# A nanobody against a STAS/SEC14 domain protein

The surface we are looking at is built from helices, with oily side chains lying among charged ones. It belongs to our target, a STAS/SEC14 domain-containing protein from Bacteroidota, and the binder that covers it is a nanobody.

Here is the target: MNYTITIEHELRIIRYTHSGLIKEADIGEVWKHLLAMKEFTQLNYNLFSDYRNGQLQIPVSFLQELIDFMRTIESIVKGKKQALVLDDPRNVAVSMLFEDKVNKEIGFNVKIFTTEASALRWLAI

And here is the starting binder: QVQLVESGGGVVQPGRSLRLSCAASGFVFFLQTMGWYRQAPGKQRELVASINPLGDDIYYADSVKGRFTISRDNSKNTMYLQMNSLKPEDTAVYYCAKILRLSRYSQEDVWGQGTQVTVSS

Backbone model:
């Protein structure tokens, strides 16, 4: 699957964009990549995750596995922000479950947006 | 389909070493806490060691601390158990497991077929 990760140092964000079908293994590879980056793990850069040209094809059972995984990296993600930019109703529904759980249980600040501008404004606060 | 395939068991003399391997497929290995269980004849299955996704939170049963080392290679989807200074009481079938203890939606550990370790003179 086709994704890009770039760093915007002035904004202190990591820009992640994923297009096409997005399966469980793709999500795993993205997190492996992010966790290898000192900007994320040490320097407190936030995540801008753009799914506008992507289609999440993941079962509910995997969402729980991902939440359990997020608990194992709580010390890294607690207090950080992730803006999820997406507009497909199916992607929104899955993402809202993730958002709710990780905000409440882990303290990883995840929020859903339909536009890049609103996401970037939120990440700047 | 989740598959866990253990290898590396055998018959060894006390004081020797063995290295077990667990090849995993059918799930996203990087995201999972993994572990080794063992079951001796007539005994309950016991957790021997576990390792979280990043490898920075590791558990060992008291009976194996200092002798066994769990590790994982996320690039190969493989978990290992290095067993040093083996004793007759380590004789058991060793099982690789995907550990789901914290999950409210799935509470089933998934197990391999096991590999026999026999420590005898």
């Amino acid at each position: 699957m086709n994704y890009t990760i770039t760093i915007e140092h002035e904004l202190r964000i990591i820009r992640y964009t994923h297009s096409g079908l997005i399966k469980e293994a793709d999500i795993g590879e993205v997190w492996k990549h992010l966790l290898a980056m000192k900007e994320f793990t040490q320097l407190n850069y936030n995540l801008f995750s753009d799914y506008r040209n992507g289609q999440l094809q993941i079962p509910v059972s995997f969402l729980q596995e991902l939440i359990d995984f997020m608990r194992t990296i709580e010390s890294i993600v607690k207090g950080k922000k992730q803006a999820l930019v997406l507009d497909d109703p199916r992607n929104v529904a899955v993402s809202m479950l993730f958002e709710d759980k990780v905000n409440k249980e882990i303290g990883f600040n995840v929020k859903i947006f339909t536009t890049e501008a609103s996401a970037l404004r939120w990440l700047a606060i | 389909q989740v598959q866990l395939v253990e290898s590396g068991g055998g018959v060894v003399q006390p004081g020797r070493s063995l290295r077990l391997s667990c090849a995993a497929s059918g799930f996203v290995f990087f995201l999972q806490t993994m572990g080794w269980y063992r079951q001796a004849p007539g005994k309950q299955r016991e957790l021997v060691a576990s390792i979280n996704p990043l490898g920075d939170d590791i558990y060992y049963a008291d009976s194996v601390k200092g002798r066994f080392t769990i590790s994982r290679d996320n690039s190969k989807n493989t978990m290992y158990l290095q067993m040093n200074s083996l004793k007759p009481e380590d004789t058991a079938v060793y099982y690789c497991a995907k550990i789901l203890r914290l999950s409210r939606y799935s509470q089933e550990d998934v197990w391999g077929q096991g590999t026999q370790v026999t420590v005898s003179s």

Every structure and effect you will meet is computed, not measured, and comes from scoring a predicted interface. Numbering runs sequentially along each chain, without an antibody scheme. Each mutant is made from the best binder so far, which we call the template, and is compared with it.

## Leucine 31 to asparagine and lysine 98 to asparagine

We begin in two binding loops. Leu31, in CDR1, rests against the target's Gly28, Phe62 and Phe69, while Lys98, in CDR3, forms a salt bridge with its Glu65. Both become asparagine.

The mutant scores far below the template, and cannot be placed reliably on the target. Giving up oily packing and a charge pair together is probably too much, though we cannot divide the blame.

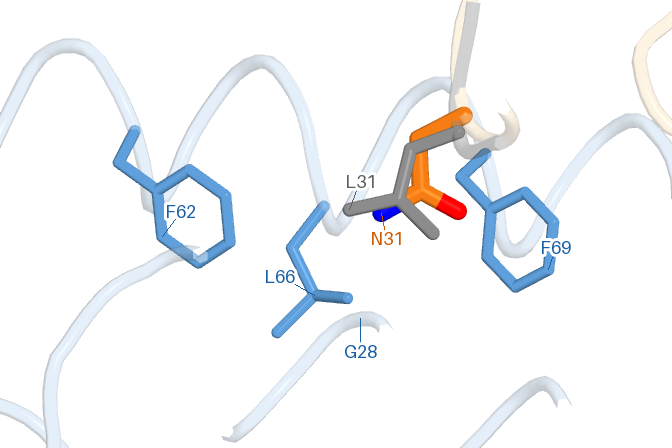
Leucine 31 to asparagine, overlaid on the template's pose, with the old side chain gray, the new one orange, and target Gly28, Phe62, Leu66 and Phe69 blue. The close-ups each come from a single predicted structure, whose polar contacts are dashed; a bond that most other predictions lack is treated as absent in the text.

## Serine 103 to glycine

Ser103, in CDR3, has no lasting contact with the target, and glycine removes its side chain.

The score hardly moves, so we keep the template. Glycine finds no partner either, suggesting there is little here to lose.

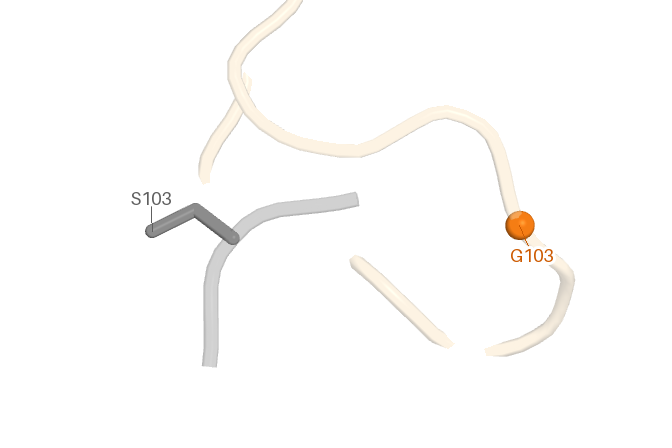
Serine 103 to glycine, with the template overlaid on the new pose and no target residue nearby.

## Leucine 31 to isoleucine

Now Leu31, lying against the target's Gly28, Phe62 and Phe69, becomes its isomer, isoleucine.

This one scores above the template and takes its place. Ile31 keeps both target phenylalanines and exchanges Gly28 for Glu65. It is just as oily but branches nearer the backbone, a shape that may fit this aromatic patch better.

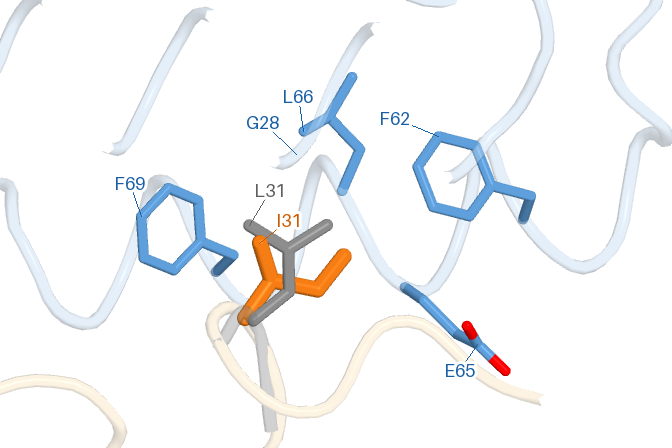
Leucine 31 to isoleucine, with target Gly28, Phe62, Glu65, Leu66 and Phe69.

## Glutamine 32 to serine and asparagine 52 to histidine

Gln32, in CDR1, hydrogen-bonds to the target's Glu65 and becomes serine. Asn52, in CDR2, grazes the target's Thr72 and becomes histidine.

Together they score above the template, and both are carried forward. Ser32 only brushes Glu65, but His52 settles against Thr72. The binder's Arg101 also comes to lie against the target's Arg71, despite their like charges. Fuller packing may outweigh the lost hydrogen bond, but neither edit can take the credit alone.

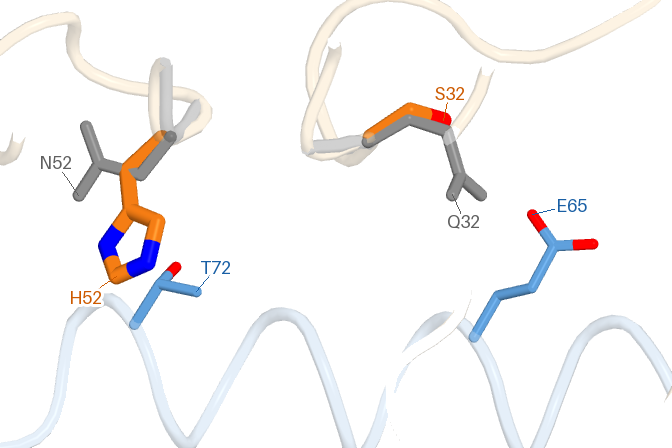
Glutamine 32 to serine and asparagine 52 to histidine, with target Glu65 and Thr72.

## Proline 53 to alanine and leucine 54 to tyrosine

Staying in CDR2, Pro53 sits on the target's Phe69 and Thr72, and Leu54 on its Ile73. They become alanine and tyrosine.

The pair scores below the template. Tyr54 reaches further, meeting the target's Leu35, Ile73 and Ile76, but Ala53 retains only Phe69, and the binder's Arg101 leaves the target's Asp68 and Arg71. Perhaps the loop needs proline's stiffness, or perhaps the bulky tyrosine shifts the binder.

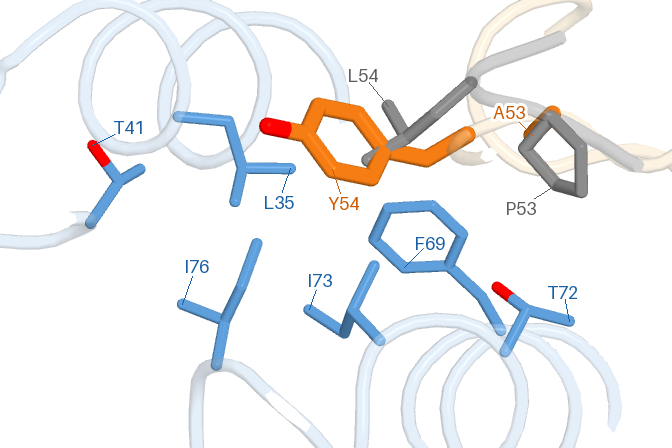
Proline 53 to alanine and leucine 54 to tyrosine, with target Leu35, Thr41, Phe69, Thr72, Ile73 and Ile76.

## Tyrosine 105 to aspartate

Tyr105, in CDR3, has no regular partner on the target. Aspartate replaces its ring with a negative charge.

The mutant scores about level with the template and is set aside. Asp105 also stays free of the target, which is probably why such different chemistry matters so little.

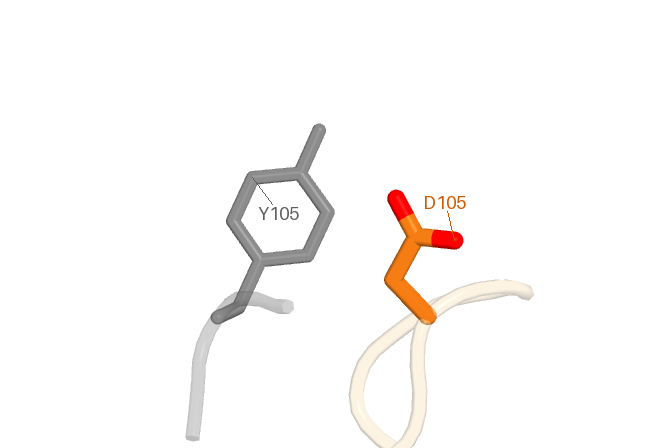
Tyrosine 105 to aspartate, with the template overlaid on the new pose and no target residue in range.

## Phenylalanine 30 to isoleucine

Back in CDR1, Phe30 lies against the target's Lys32, Leu35 and Phe69. It becomes isoleucine, still hydrophobic but smaller.

Here the score falls below the template's. Ile30 meets the target's Gly28 and Lys32 but loses Leu35 and Phe69. The ring's reach seems to be what connects this position to those oily residues.

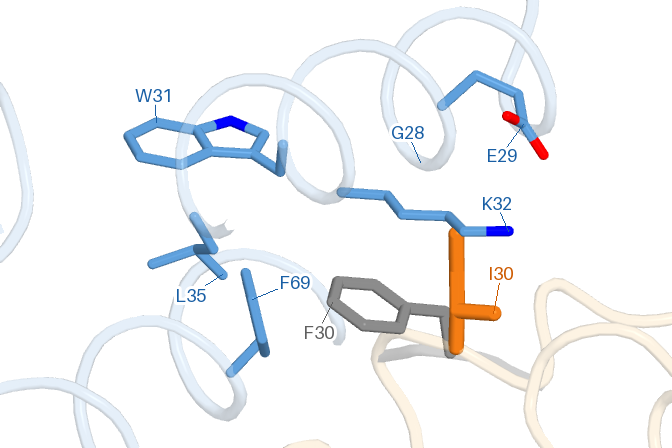
Phenylalanine 30 to isoleucine, with target Gly28, Glu29, Trp31, Lys32, Leu35 and Phe69.

## Valine 28 to glycine

In the same loop, Val28 leans on the target's Glu24 and Phe62. What happens with glycine?

It scores far below the template. The glycine merely skims the target's Glu24, Ala25 and Gly28, and contacts shift elsewhere. The binder's Phe30 and Leu100 pick up the target's Trp31 and Glu65, respectively, and binder Asn74 gains a backbone hydrogen bond with target Lys32. Meanwhile, binder Ile31 loses target Glu65, and binder Arg101 loses target Asp68 and Arg71. Valine probably both covers Phe62 and steadies the loop.

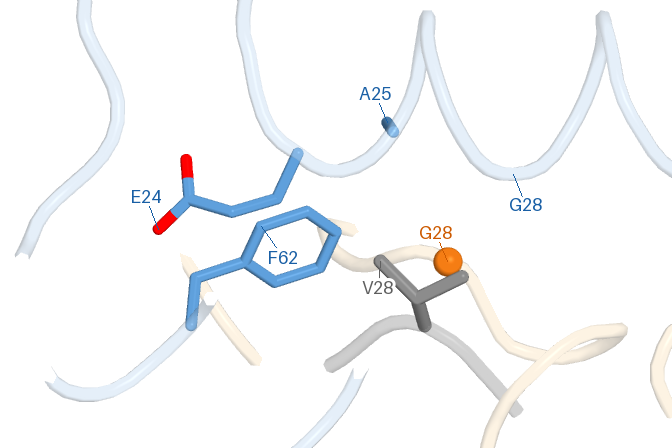
Valine 28 to glycine, with target Glu24, Ala25, Gly28 and Phe62.

## Leucine 100 to threonine

Leu100, in CDR3, makes no consistent contact in this template. It becomes the smaller, more polar threonine.

We get much the same score, and the template stays. Thr100 grazes the target's Asp68, while the binder's Arg101 comes away from the target's Arg71. Apparently these shifts are minor, or they cancel.

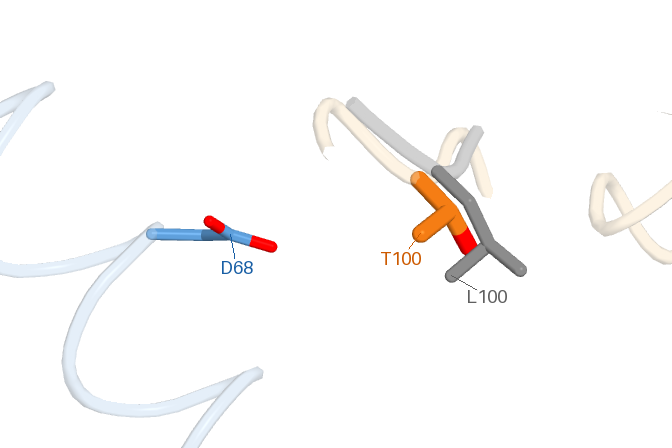
Leucine 100 to threonine, with target Asp68.

## Phenylalanine 30 to threonine

We return to Phe30 and its target partners Lys32, Leu35 and Phe69, this time substituting threonine.

The score lands far below the template's. Thr30 makes only glancing contact with the target's Gly28 and Phe69, and binder Arg101 slips off target Arg71. Isoleucine gives up reach here, while threonine gives up oiliness as well, which may explain the larger drop.

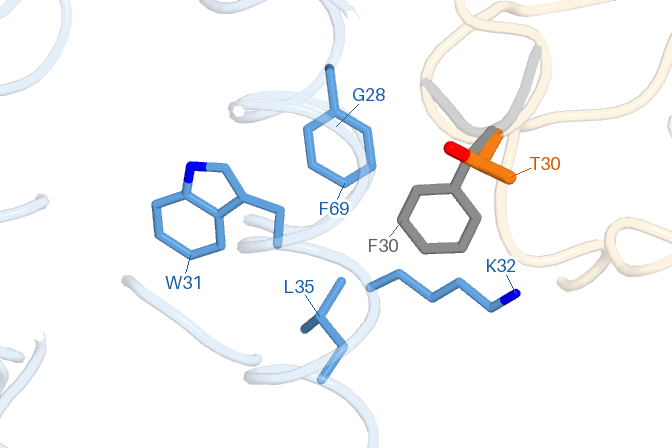
Phenylalanine 30 to threonine, with target Gly28, Trp31, Lys32, Leu35 and Phe69.

## Leucine 100 to threonine and serine 106 to histidine

Threonine again replaces Leu100, now with histidine replacing Ser106. Neither original CDR3 residue holds on to the target.

Mutant and template score about alike, so neither edit is kept. The new side chains form no lasting contacts either, which would account for that.

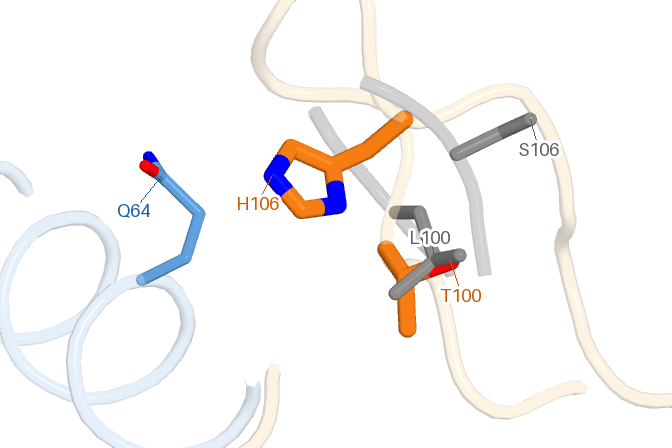
Leucine 100 to threonine and serine 106 to histidine, with target Gln64.

## Leucine 102 to isoleucine and tyrosine 105 to aspartate

Leu102 and Tyr105, both without settled target partners, become isoleucine and aspartate.

The score is essentially unchanged, and the template stands. Ile102 brushes the target's Arg71, while the binder's Arg101 moves away from it. That removes both packing and a close approach of like charges, effects that may offset each other.

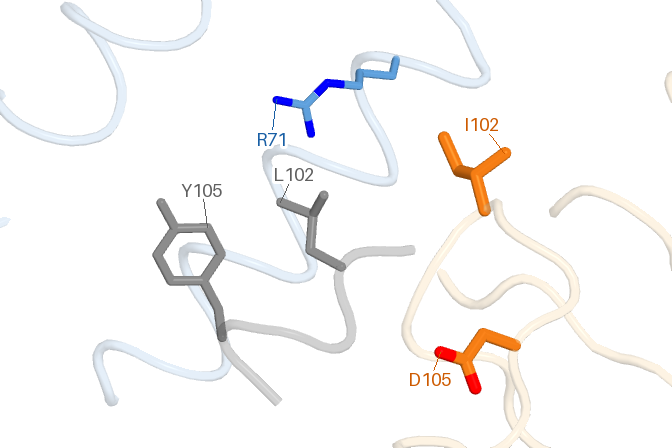
Leucine 102 to isoleucine and tyrosine 105 to aspartate, with target Arg71 and the template overlaid on the new pose.

## Histidine 52 to leucine and arginine 101 to tyrosine

His52 rests on the target's Thr72 and becomes leucine. Arg101 lies along the target's Asp68 and Arg71, near the latter's positive charge, and becomes tyrosine.

This combination scores below the template. Leu52 still covers Thr72, but Tyr101 scarcely reaches Asp68. Losing a positive side chain beside that aspartate may be the cost, although the histidine edit could contribute too.

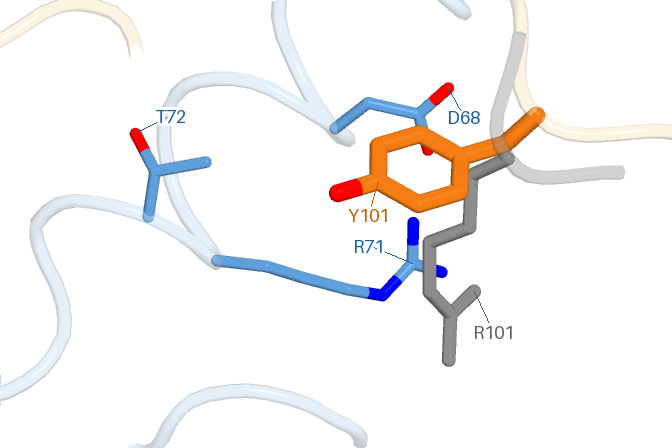
Arginine 101 to tyrosine, with target Asp68, Arg71 and Thr72.

## Isoleucine 58 to threonine

Ile58, in CDR2, has no stable contact with the target. Threonine keeps its branching and adds a hydroxyl.

It scores on a par with the template, which we retain. Thr58 is likewise unengaged, so the position seems to lie outside the interface.

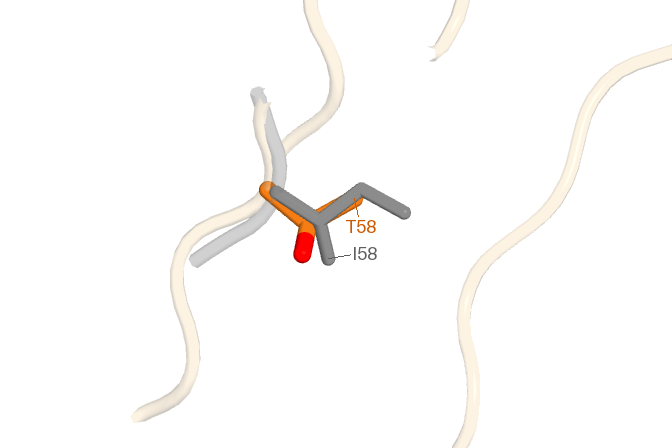
Isoleucine 58 to threonine, with no target residue close enough to show.

## Aspartate 109 to arginine

Asp109, in CDR3, also lacks a steady target partner. Arginine reverses its charge.

The mutant scores far above the template and replaces it. Arg109 makes no lasting contact itself, but the binder's Leu100 now lies against the target's Gln64, Glu65 and Asp68. Binder Arg101 stops pressing on target Arg71, separating their charges.

Direct contacts at position 109 do not explain the gain. The edit may reshape CDR3, or a more positive binder may suit this acidic stretch of helix.

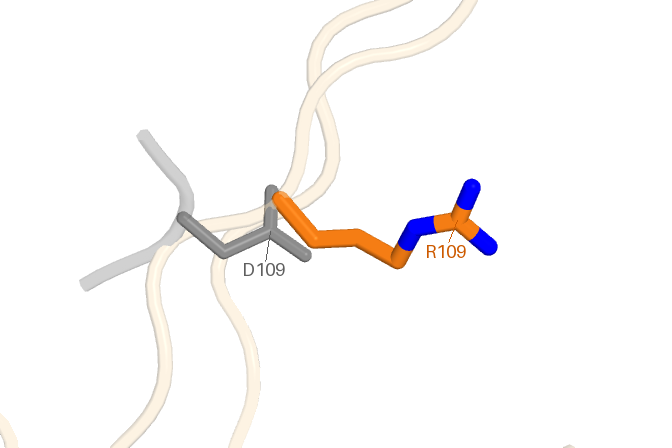
Aspartate 109 to arginine, with no target residue near enough to draw.

## Phenylalanine 30 to lysine

In the new template, Phe30 still meets the target's Lys32, Leu35 and Phe69. It becomes lysine, long and positively charged.

The result is a score far below the template's, with no dependable placement on the target. We can only infer that a charge is unwelcome among oily residues and beside the target's own lysine.

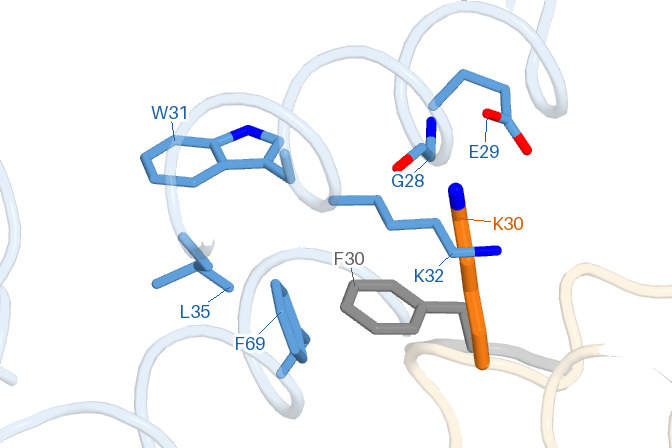
Phenylalanine 30 to lysine, overlaid on the template's pose, with target Gly28, Glu29, Trp31, Lys32, Leu35 and Phe69.

## Lysine 98 to glycine

Lys98, the salt-bridge partner of the target's Glu65, is now edited alone, to glycine.

This scores far below the template, and the predicted arrangement becomes uncertain. The earlier mutant carrying asparagine here behaves similarly, so the salt bridge is plausibly an anchor, though glycine may also loosen the base of CDR3.

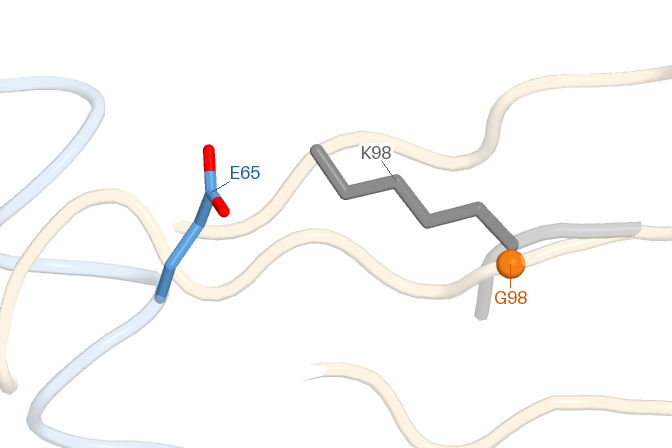
Lysine 98 to glycine, overlaid on the template's pose, with target Glu65.

## Proline 53 to serine

Pro53, seated on the target's Phe69 and Thr72, becomes the more flexible, polar serine.

Its score comes in below the template's. Ser53 keeps Phe69 and loses Thr72, just as alanine does. That suggests the proline ring supplies useful packing, a useful loop shape, or both.

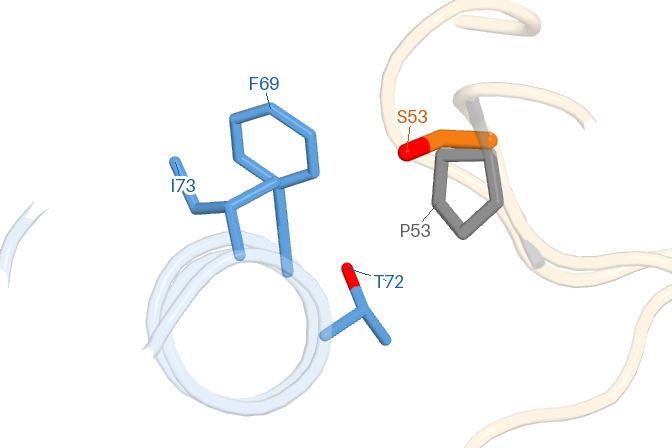
Proline 53 to serine, with target Phe69, Thr72 and Ile73.

## The edits carried forward

The best design combines leucine 31 to isoleucine, glutamine 32 to serine, asparagine 52 to histidine and aspartate 109 to arginine. It scores far above the start, and its interface is predicted with confidence.

Here is its sequence: QVQLVESGGGVVQPGRSLRLSCAASGFVFFISTMGWYRQAPGKQRELVASIHPLGDDIYYADSVKGRFTISRDNSKNTMYLQMNSLKPEDTAVYYCAKILRLSRYSQERVWGQGTQVTVSS

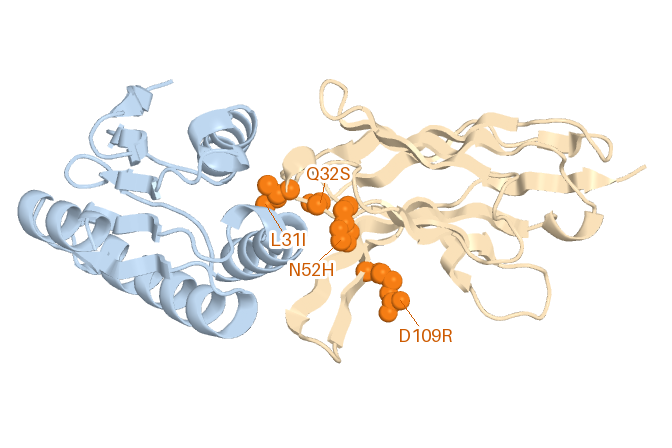
The whole final complex, with the target pale blue, the binder pale orange, and side chains that differ from the start as orange spheres.

So what does this target want? In CDR1, the predictions favor well-fitted hydrophobic side chains over the target's Phe62 and Phe69: valine at binder position 28, phenylalanine at 30, and isoleucine ahead of leucine at 31. In CDR2, they favor Pro53, flanked by His52 on the target's Thr72 and Leu54 on its Ile73. Remember that the histidine's gain is seen only together with Ser32.

In CDR3, they favor Lys98 paired with the target's Glu65, and arginine over aspartate at 109, apparently acting indirectly. In that setting, Leu100 covers the target's Gln64, Glu65 and Asp68. Arg101 makes backbone hydrogen bonds with the target's Asp68 and Arg71, and Leu102 rests on its Gln64 with another backbone hydrogen bond to Arg71.

The edits tried at binder positions 58, 103, 105 and 106 make little difference. To preserve predicted binding, avoid a smaller, polar or charged residue at 30, glycine at 28, and the loss of either Pro53 or Lys98.